Engineer: How does a binder cover a patch of oily and aromatic side chains while accommodating the charges around it? That is the problem on this N-acetyltransferase domain-containing protein from a Poribacteria bacterium.

The target: MANVVLKRVSPENRDECLALSVADSQQGLVASNAKSLGEAEGNATFHPYAVYEARAPHQDEPRMVGFTMYEVLNGIGFITRIMIDERYQRQGFGRAATAEVIQRLRQDPAVETIATSHLRHNDLAARLFAGLGFREWRPEWASDMPHERVLRLPEGDADPGASSDADQPRR

The starting minibinder: SRAEVLAQMRQALREARAEAKAYLGLPKGEFKAKTKETQKALKKKLRKLKKKDPDVTEKDVRRKVRDFRFYVFFLRRMQ

The predicted pose of the binder on its target:
Amino acid sequence: MANVVLKRVSPENRDECLALSVADSQQGLVASNAKSLGEAEGNATFHPYAVYEARAPHQDEPRMVGFTMYEVLNGIGFITRIMIDERYQRQGFGRAATAEVIQRLRQDPAVETIATSHLRHNDLAARLFAGLGFREWRPEWASDMPHERVLRLPEGDADPGASSDADQPRR
Amino acid sequence: SRAEVLAQMRQALREARAEAKAYLGLPKGEFKAKTKETQKALKKKLRKLKKKDPDVTEKDVRRKVRDFRFYVFFLRRMQ
């Protein structure tokens, strides 16, 4: 698995982050980094990070390969965005970056549930998140979002007896 | 009975979700404020229902409130 380092977007790396782009075939399907950084501006619930390829200790400066953003709100750690520049795709950077975000969310005491979503036809996202242990969650209200798949990481059940309640039919 | 109380709790949750959905289109700050008030009212109603049967627990209340918080989080993304 590729190794990455996440560094918070700052004035020093913002322009390089804005220059990242996906493949032409993904045009119009991916929110721009400018839009994502604009959403994070003035809103502390969003956590935008540049994704860097990790390198051996004797190498020069690390290379920025992507961008990710997550939101922490209402006890939910939500993976909002993940993109890898077209030059660096299919090298495991997306999986590595997402795994690092998951690690950080697990350490955040404000996070009760780690979740994400994707459009149902987005097979790449489906495979990425399934490979990281996300499972589809089909709450009763999922019918309001028929084109989206809601995903969450399984959480340990600290109270096994309570999880067998009759009102808990599908977990 | 436990089953009757749980059914009432599910109905209260559905009503709260419908209320929150009706707030789409409001300014972002007003949507946030109104859905928080809906959540508070839902929690109060769920706690009253819990008192009707000793086999209904605080965990049942917390899971319904969490469902509502999660729904609101995703609802605002539908834009």

Analyst: The binder's third helix lies across that patch, with its first helix beside an acidic edge. All structures and binding effects here come from computation, not measurement.

Engineer: What about D67V+F70I, in the third helix? Asp67 hydrogen-bonds to target Trp141, and Phe70 rests against target Ile76 and Trp137.

Analyst: That candidate is expected to be a much weaker binder. Ile70 keeps both neighbours and adds Trp141, but Val67 only grazes Trp141. The lost hydrogen bond may matter, though either edit could be responsible.

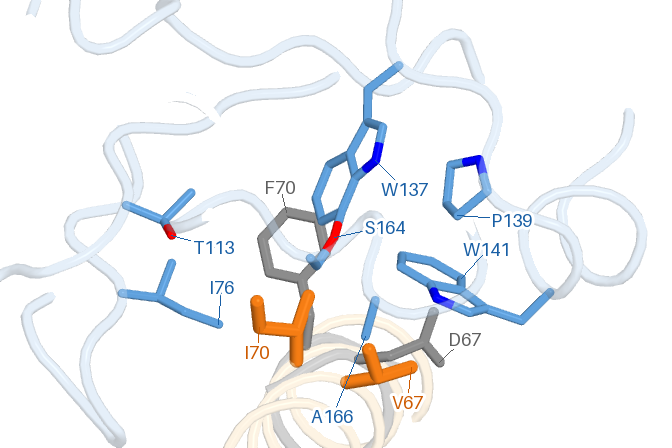
D67V+F70I near target Ile76, Trp137 and Trp141, with old side chains gray, new ones orange and target residues blue. Each close-up shows one of several predicted models, with close polar atoms joined by dashes; the text follows the consensus of the predictions, so the two can differ.

Engineer: And R63Y+F70I? Arg63 just brushes target Ser163.

Analyst: It is expected to be a weaker binder than the start. Tyr63 skims target Glu155, and Ile70 has the same partners as in the previous candidate. Suspicion falls on the shared edit: branched isoleucine may replace a flat ring poorly.

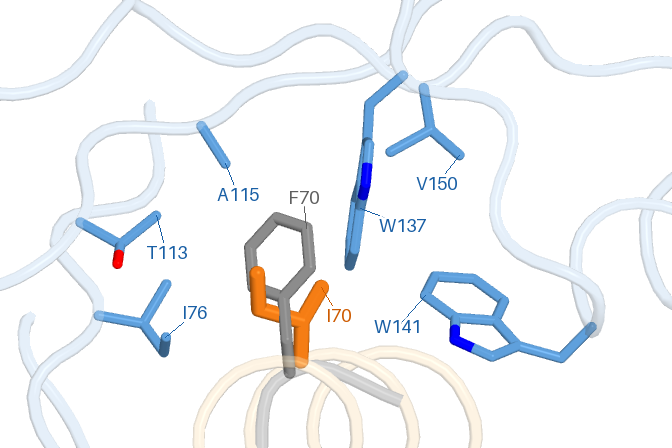
F70I among target Ile76, Trp137 and Trp141.

Engineer: What does L24R do? Leu24, in the first helix, has no lasting target contact.

Analyst: Predicted binding is about the same, so the starting design stays. Arg24 finds no steady partner either, which probably explains it.

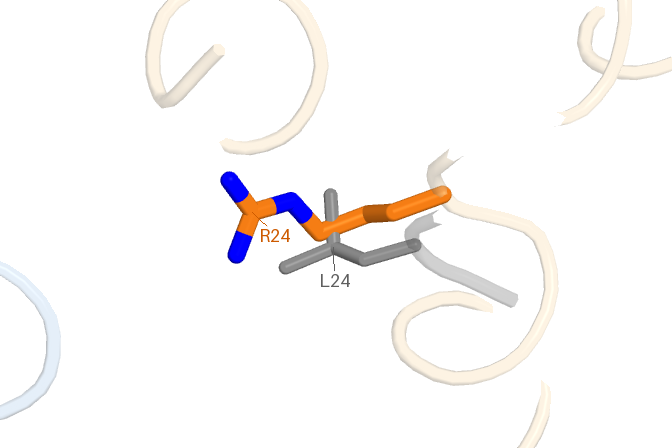
L24R, with no target residue close enough to draw.

Engineer: How about F74V+M78Q? Phe74 lies against target Phe78, Trp141, Met145 and Val150, and binder Met78 against Met145.

Analyst: This is expected to be a stronger binder and becomes the best design so far. Val74 keeps those partners and adds target Ser117 and Glu148, while Gln78 stays on Met145. The binder shifts, pairing its Lys28 with target Glu39 and its Gln39 with target Asn74, while losing salt bridges elsewhere. A smaller side chain may let the helix settle better, but neither edit is seen alone.

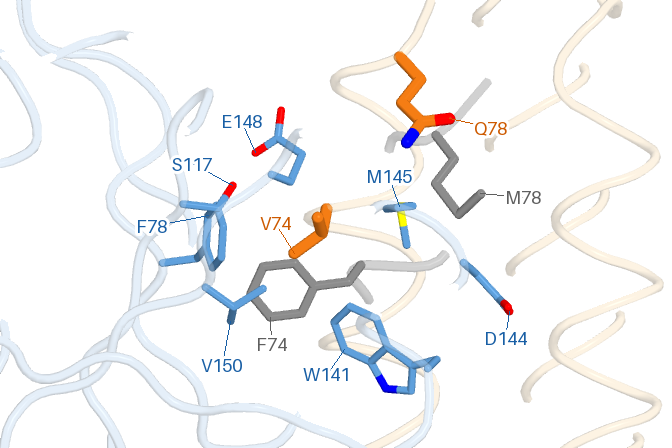
F74V+M78Q beside target Phe78, Trp141, Met145 and Val150.

Engineer: From there, R10Q+R17Y? In the first helix, Arg10 touches target Asp167, while Arg17 forms a salt bridge with target Glu140 and leans on Trp141.

Analyst: A weaker binder is expected. Neither replacement holds a target contact, and the binder moves. Removing positive charges beside acidic residues is the likely cost.

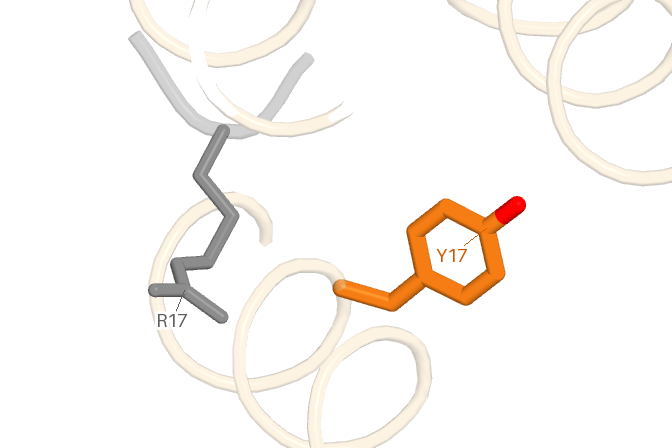
R17Y, with the old binder overlaid on the new pose and no target residue near enough to draw.

Engineer: What about F70L+F73R? Phe70 now contacts target Ile76, Thr113, Ala115 and Trp137; Phe73 contacts target Glu71, Ile76 and Phe78.

Analyst: Expected binding is similar, and neither edit is kept. Leu70 meets target Phe78, Trp137 and Trp141, while Arg73 lies on target Phe46 and Phe78 and pairs with Glu71. Binder Arg76 loses its own bridge to Glu71, so gains and losses may cancel.

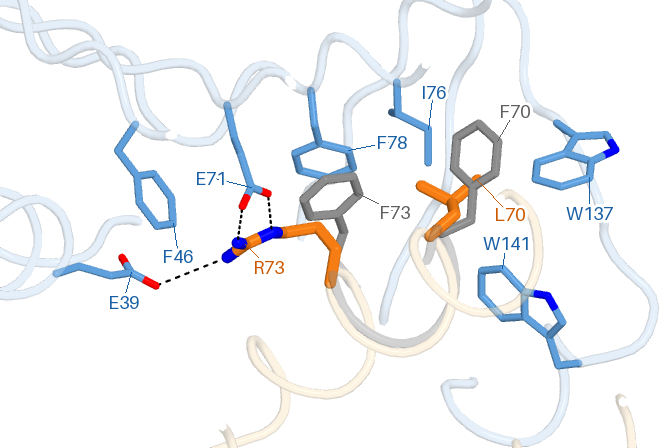
F70L+F73R near target Phe46, Glu71, Phe78 and Trp137.

Engineer: And R77Q? Arg77 hydrogen-bonds to the target backbone at Ile79, Thr80 and Ser117, touches Glu148, and sits near target Arg81.

Analyst: It is expected to be a stronger binder, and the edit is carried forward. Gln77 gives up those backbone bonds for a hydrogen bond to Arg81. Relief of repulsion between positive charges plausibly contributes.

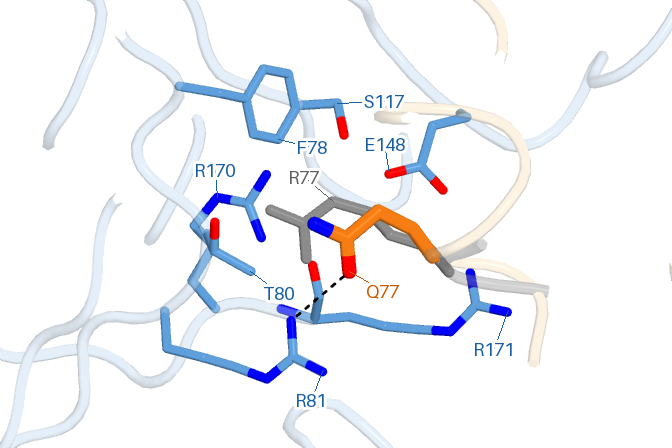
R77Q beside target Thr80, Arg81 and Ser117.

Engineer: What of R17N+Q78R? Arg17 still holds target Glu140 and Trp141, and Gln78 touches target Met145.

Analyst: The expectation is a much weaker binder. Arg78 keeps the Met145 contact, but Asn17 hardly reaches Trp141 and has no salt bridge. That loss seems the likelier cause, even though binder Arg14 picks up Glu140.

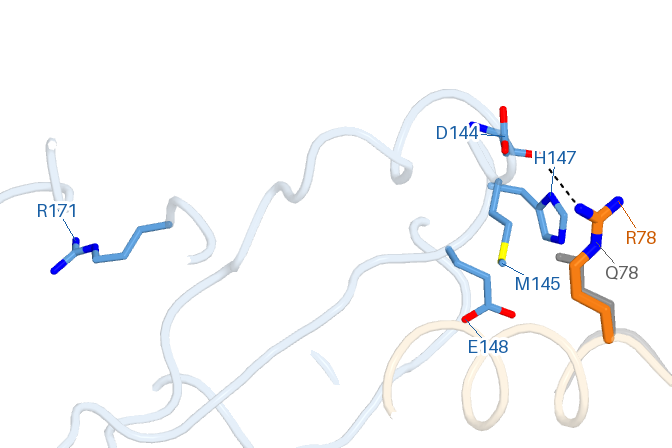
Q78R near target Asp144, Met145 and Glu148.

Engineer: And F70I+Q78N? Phe70 now nestles among target Ile76, Ala115, Trp137, Trp141, Val150 and Arg152, with Gln78 on Met145.

Analyst: This candidate is expected to be a weaker binder. Ile70 retains only Ile76 and the tryptophans, and Asn78 trades Met145 for target Glu148. Isoleucine seems to fill the site less well, although it never comes alone.

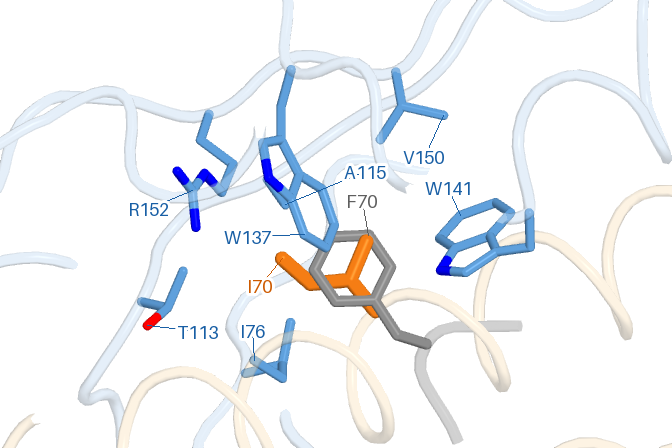
F70I among target Ile76, Ala115, Trp137 and Arg152.

Engineer: What does K32Q do? Lys32, in the second helix, rests on target Asn43.

Analyst: Little changes in predicted binding, and the edit is dropped. Gln32 lightly touches target Asn43 and Phe46, suggesting a peripheral position.

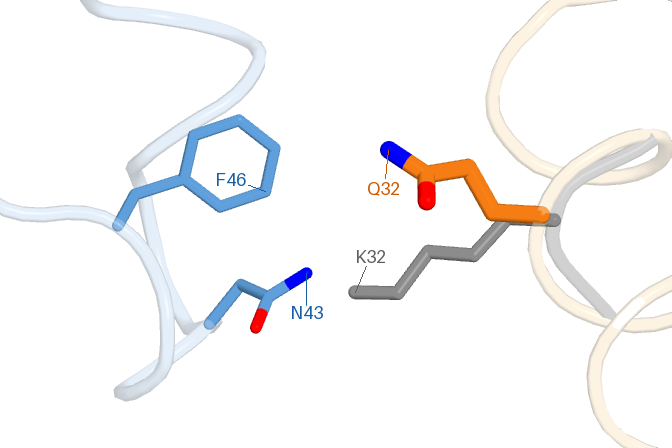
K32Q beside target Asn43 and Phe46.

Engineer: How about R17L+K21R? Arg17 pairs with target Glu140, and Lys21 is again paired with target Asp144.

Analyst: A much weaker binder is expected. Leu17 touches only target Trp141, and Arg21 scarcely reaches Asp144. Both salt bridges vanish, probably loosening the hold on this acidic edge.

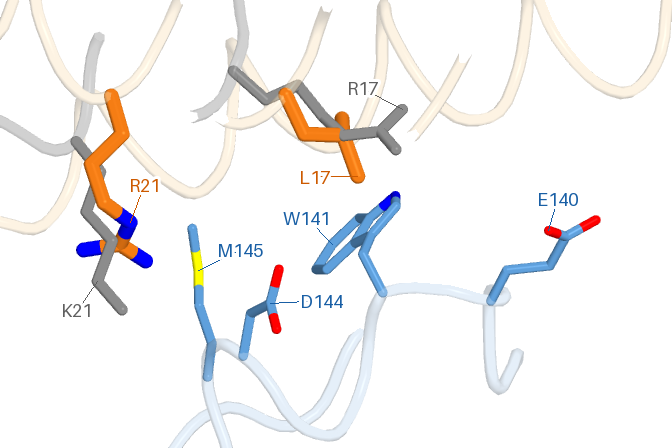
R17L+K21R near target Glu140, Trp141 and Asp144.

Engineer: And Q39L+R66K? Gln39 hydrogen-bonds to target Asn74; Arg66 lies on target Ile76 and pairs with Glu112.

Analyst: That is expected to be a much weaker binder. Leucine's side chain cannot hydrogen-bond to Asn74, and Lys66 bonds to target Thr113 in place of the old contacts. Either polar loss could matter.

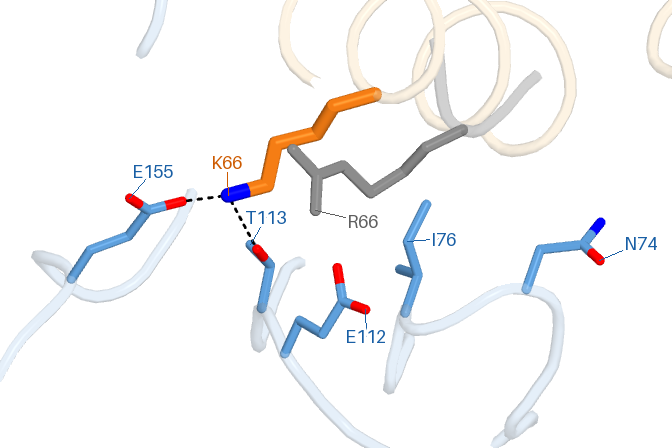
R66K near target Ile76, Glu112 and Thr113.

Engineer: What about F70Y+Q77R? Phe70 sits in its largely hydrophobic site, and Gln77 bonds to target Arg81.

Analyst: It is expected to bind about as well, so nothing is carried forward. Tyr70 keeps most ring contacts and hydrogen-bonds to target Thr113. Arg77 regains its backbone bonds and its proximity to Arg81. Since glutamine was favored there earlier, tyrosine may offset the reversal.

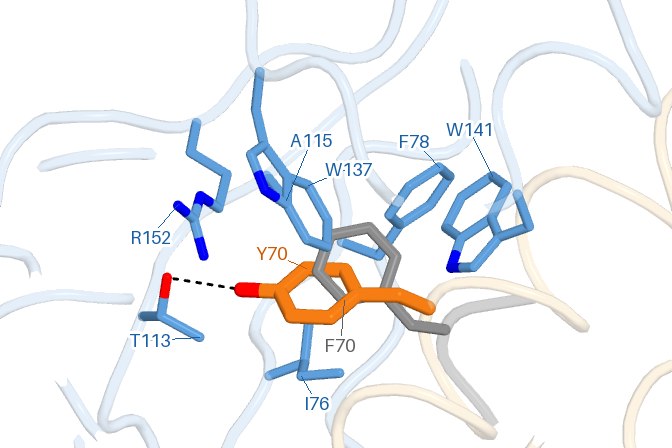
F70Y among target Ile76, Thr113, Trp137 and Arg152.

Engineer: And R17L alone, at the arginine touching target Glu140 and Trp141?

Analyst: This is expected to be a much weaker binder. Leu17 keeps Trp141, but the salt bridge goes, the pose moves, and binder Asp67 loses its hydrogen bond. Hydrophobic contact alone apparently cannot replace arginine here.

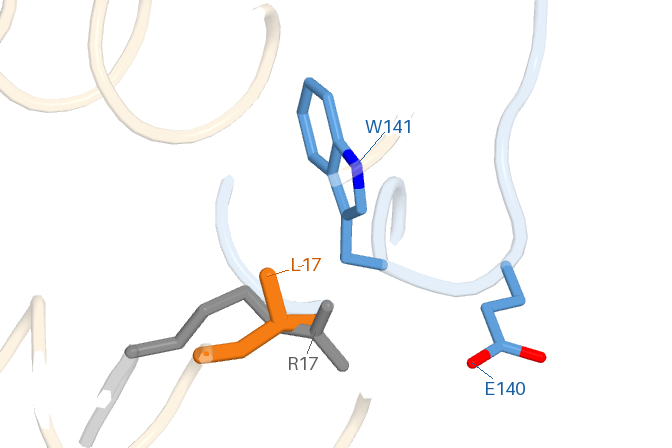
R17L beside target Glu140 and Trp141.

Engineer: What of L6F+R66K? Leu6, in the first helix, has no steady partner; Arg66 contacts target Ile76 and Glu112.

Analyst: A stronger binder is expected, making this the best design so far. Phe6 grazes target Asp165. Lys66 keeps Ile76 and the Glu112 bridge while adding a hydrogen bond to target Thr113. That may explain the gain, though Phe6 could contribute. It also suggests that lysine alone does not account for the Q39L+R66K result.

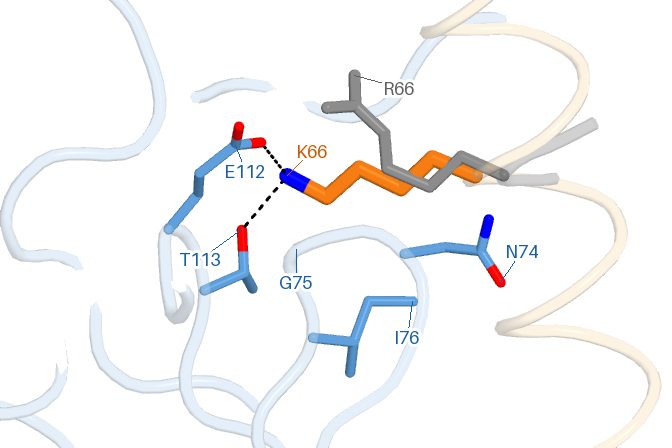
R66K beside target Ile76, Glu112 and Thr113.

Engineer: And R17L+Q79L? Arg17 holds target Glu140 and Trp141, and the binder's terminal Gln79 bonds through its backbone to target Lys35.

Analyst: It is expected to be a much weaker binder. Leu79 preserves the backbone bond, while Leu17 again lacks the salt bridge, and binder Asp67 and Tyr71 lose side-chain hydrogen bonds. Given its effect alone, R17L is the probable cause.

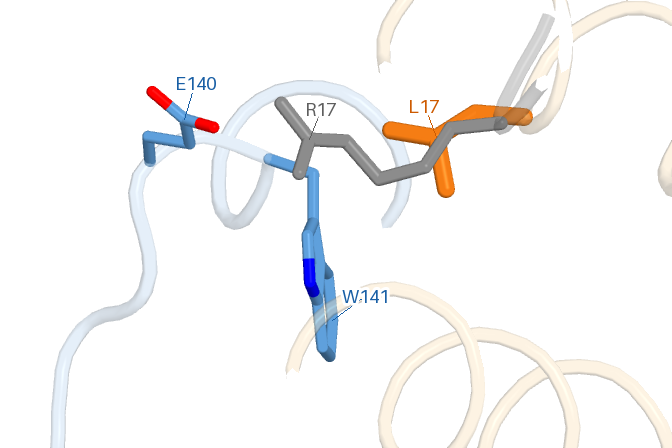
R17L near target Glu140 and Trp141.

Engineer: Which design comes out best overall?

Analyst: The one carrying L6F+R66K+F74V+R77Q+M78Q, expected to be a much stronger binder than the start, with a confidently modelled interface: SRAEVFAQMRQALREARAEAKAYLGLPKGEFKAKTKETQKALKKKLRKLKKKDPDVTEKDVRRKVKDFRFYVFVLRQQQ

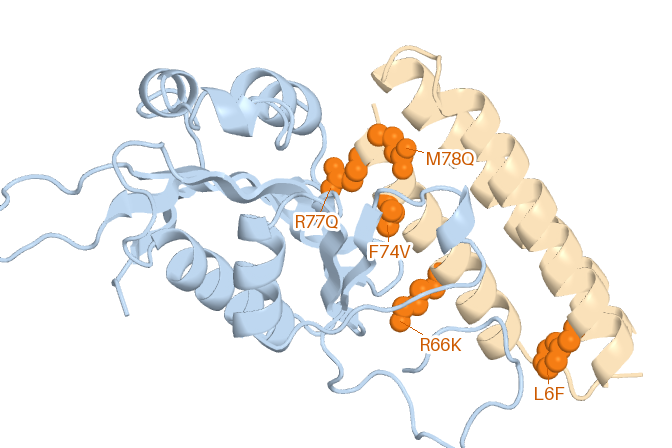
The final complex, with the target pale blue, the binder pale orange and side chains that differ from the start as orange spheres.

Engineer: So what does this target want from a binder?

Analyst: The predictions favor a hydrophobic face on the third helix, with Phe70, Tyr71, Phe73 and a compact Val74 covering target Ile76, Phe78, Trp137, Trp141 and Met145. In paired edits, position 70 tolerates tyrosine or leucine, and position 73 arginine.

Around that face, they favor matched polar partners. The clearest are binder Arg17 against target Glu140 and Trp141, and neutral Gln77 beside target Arg81. Less directly, they support binder Asp67 with target Trp141, Gln39 with target Asn74, and Lys66 with target Glu112 and Thr113. They argue against replacing Arg17, putting isoleucine at 70, or exchanging the hydrogen-bonding side chains at 39 and 67 for oily ones.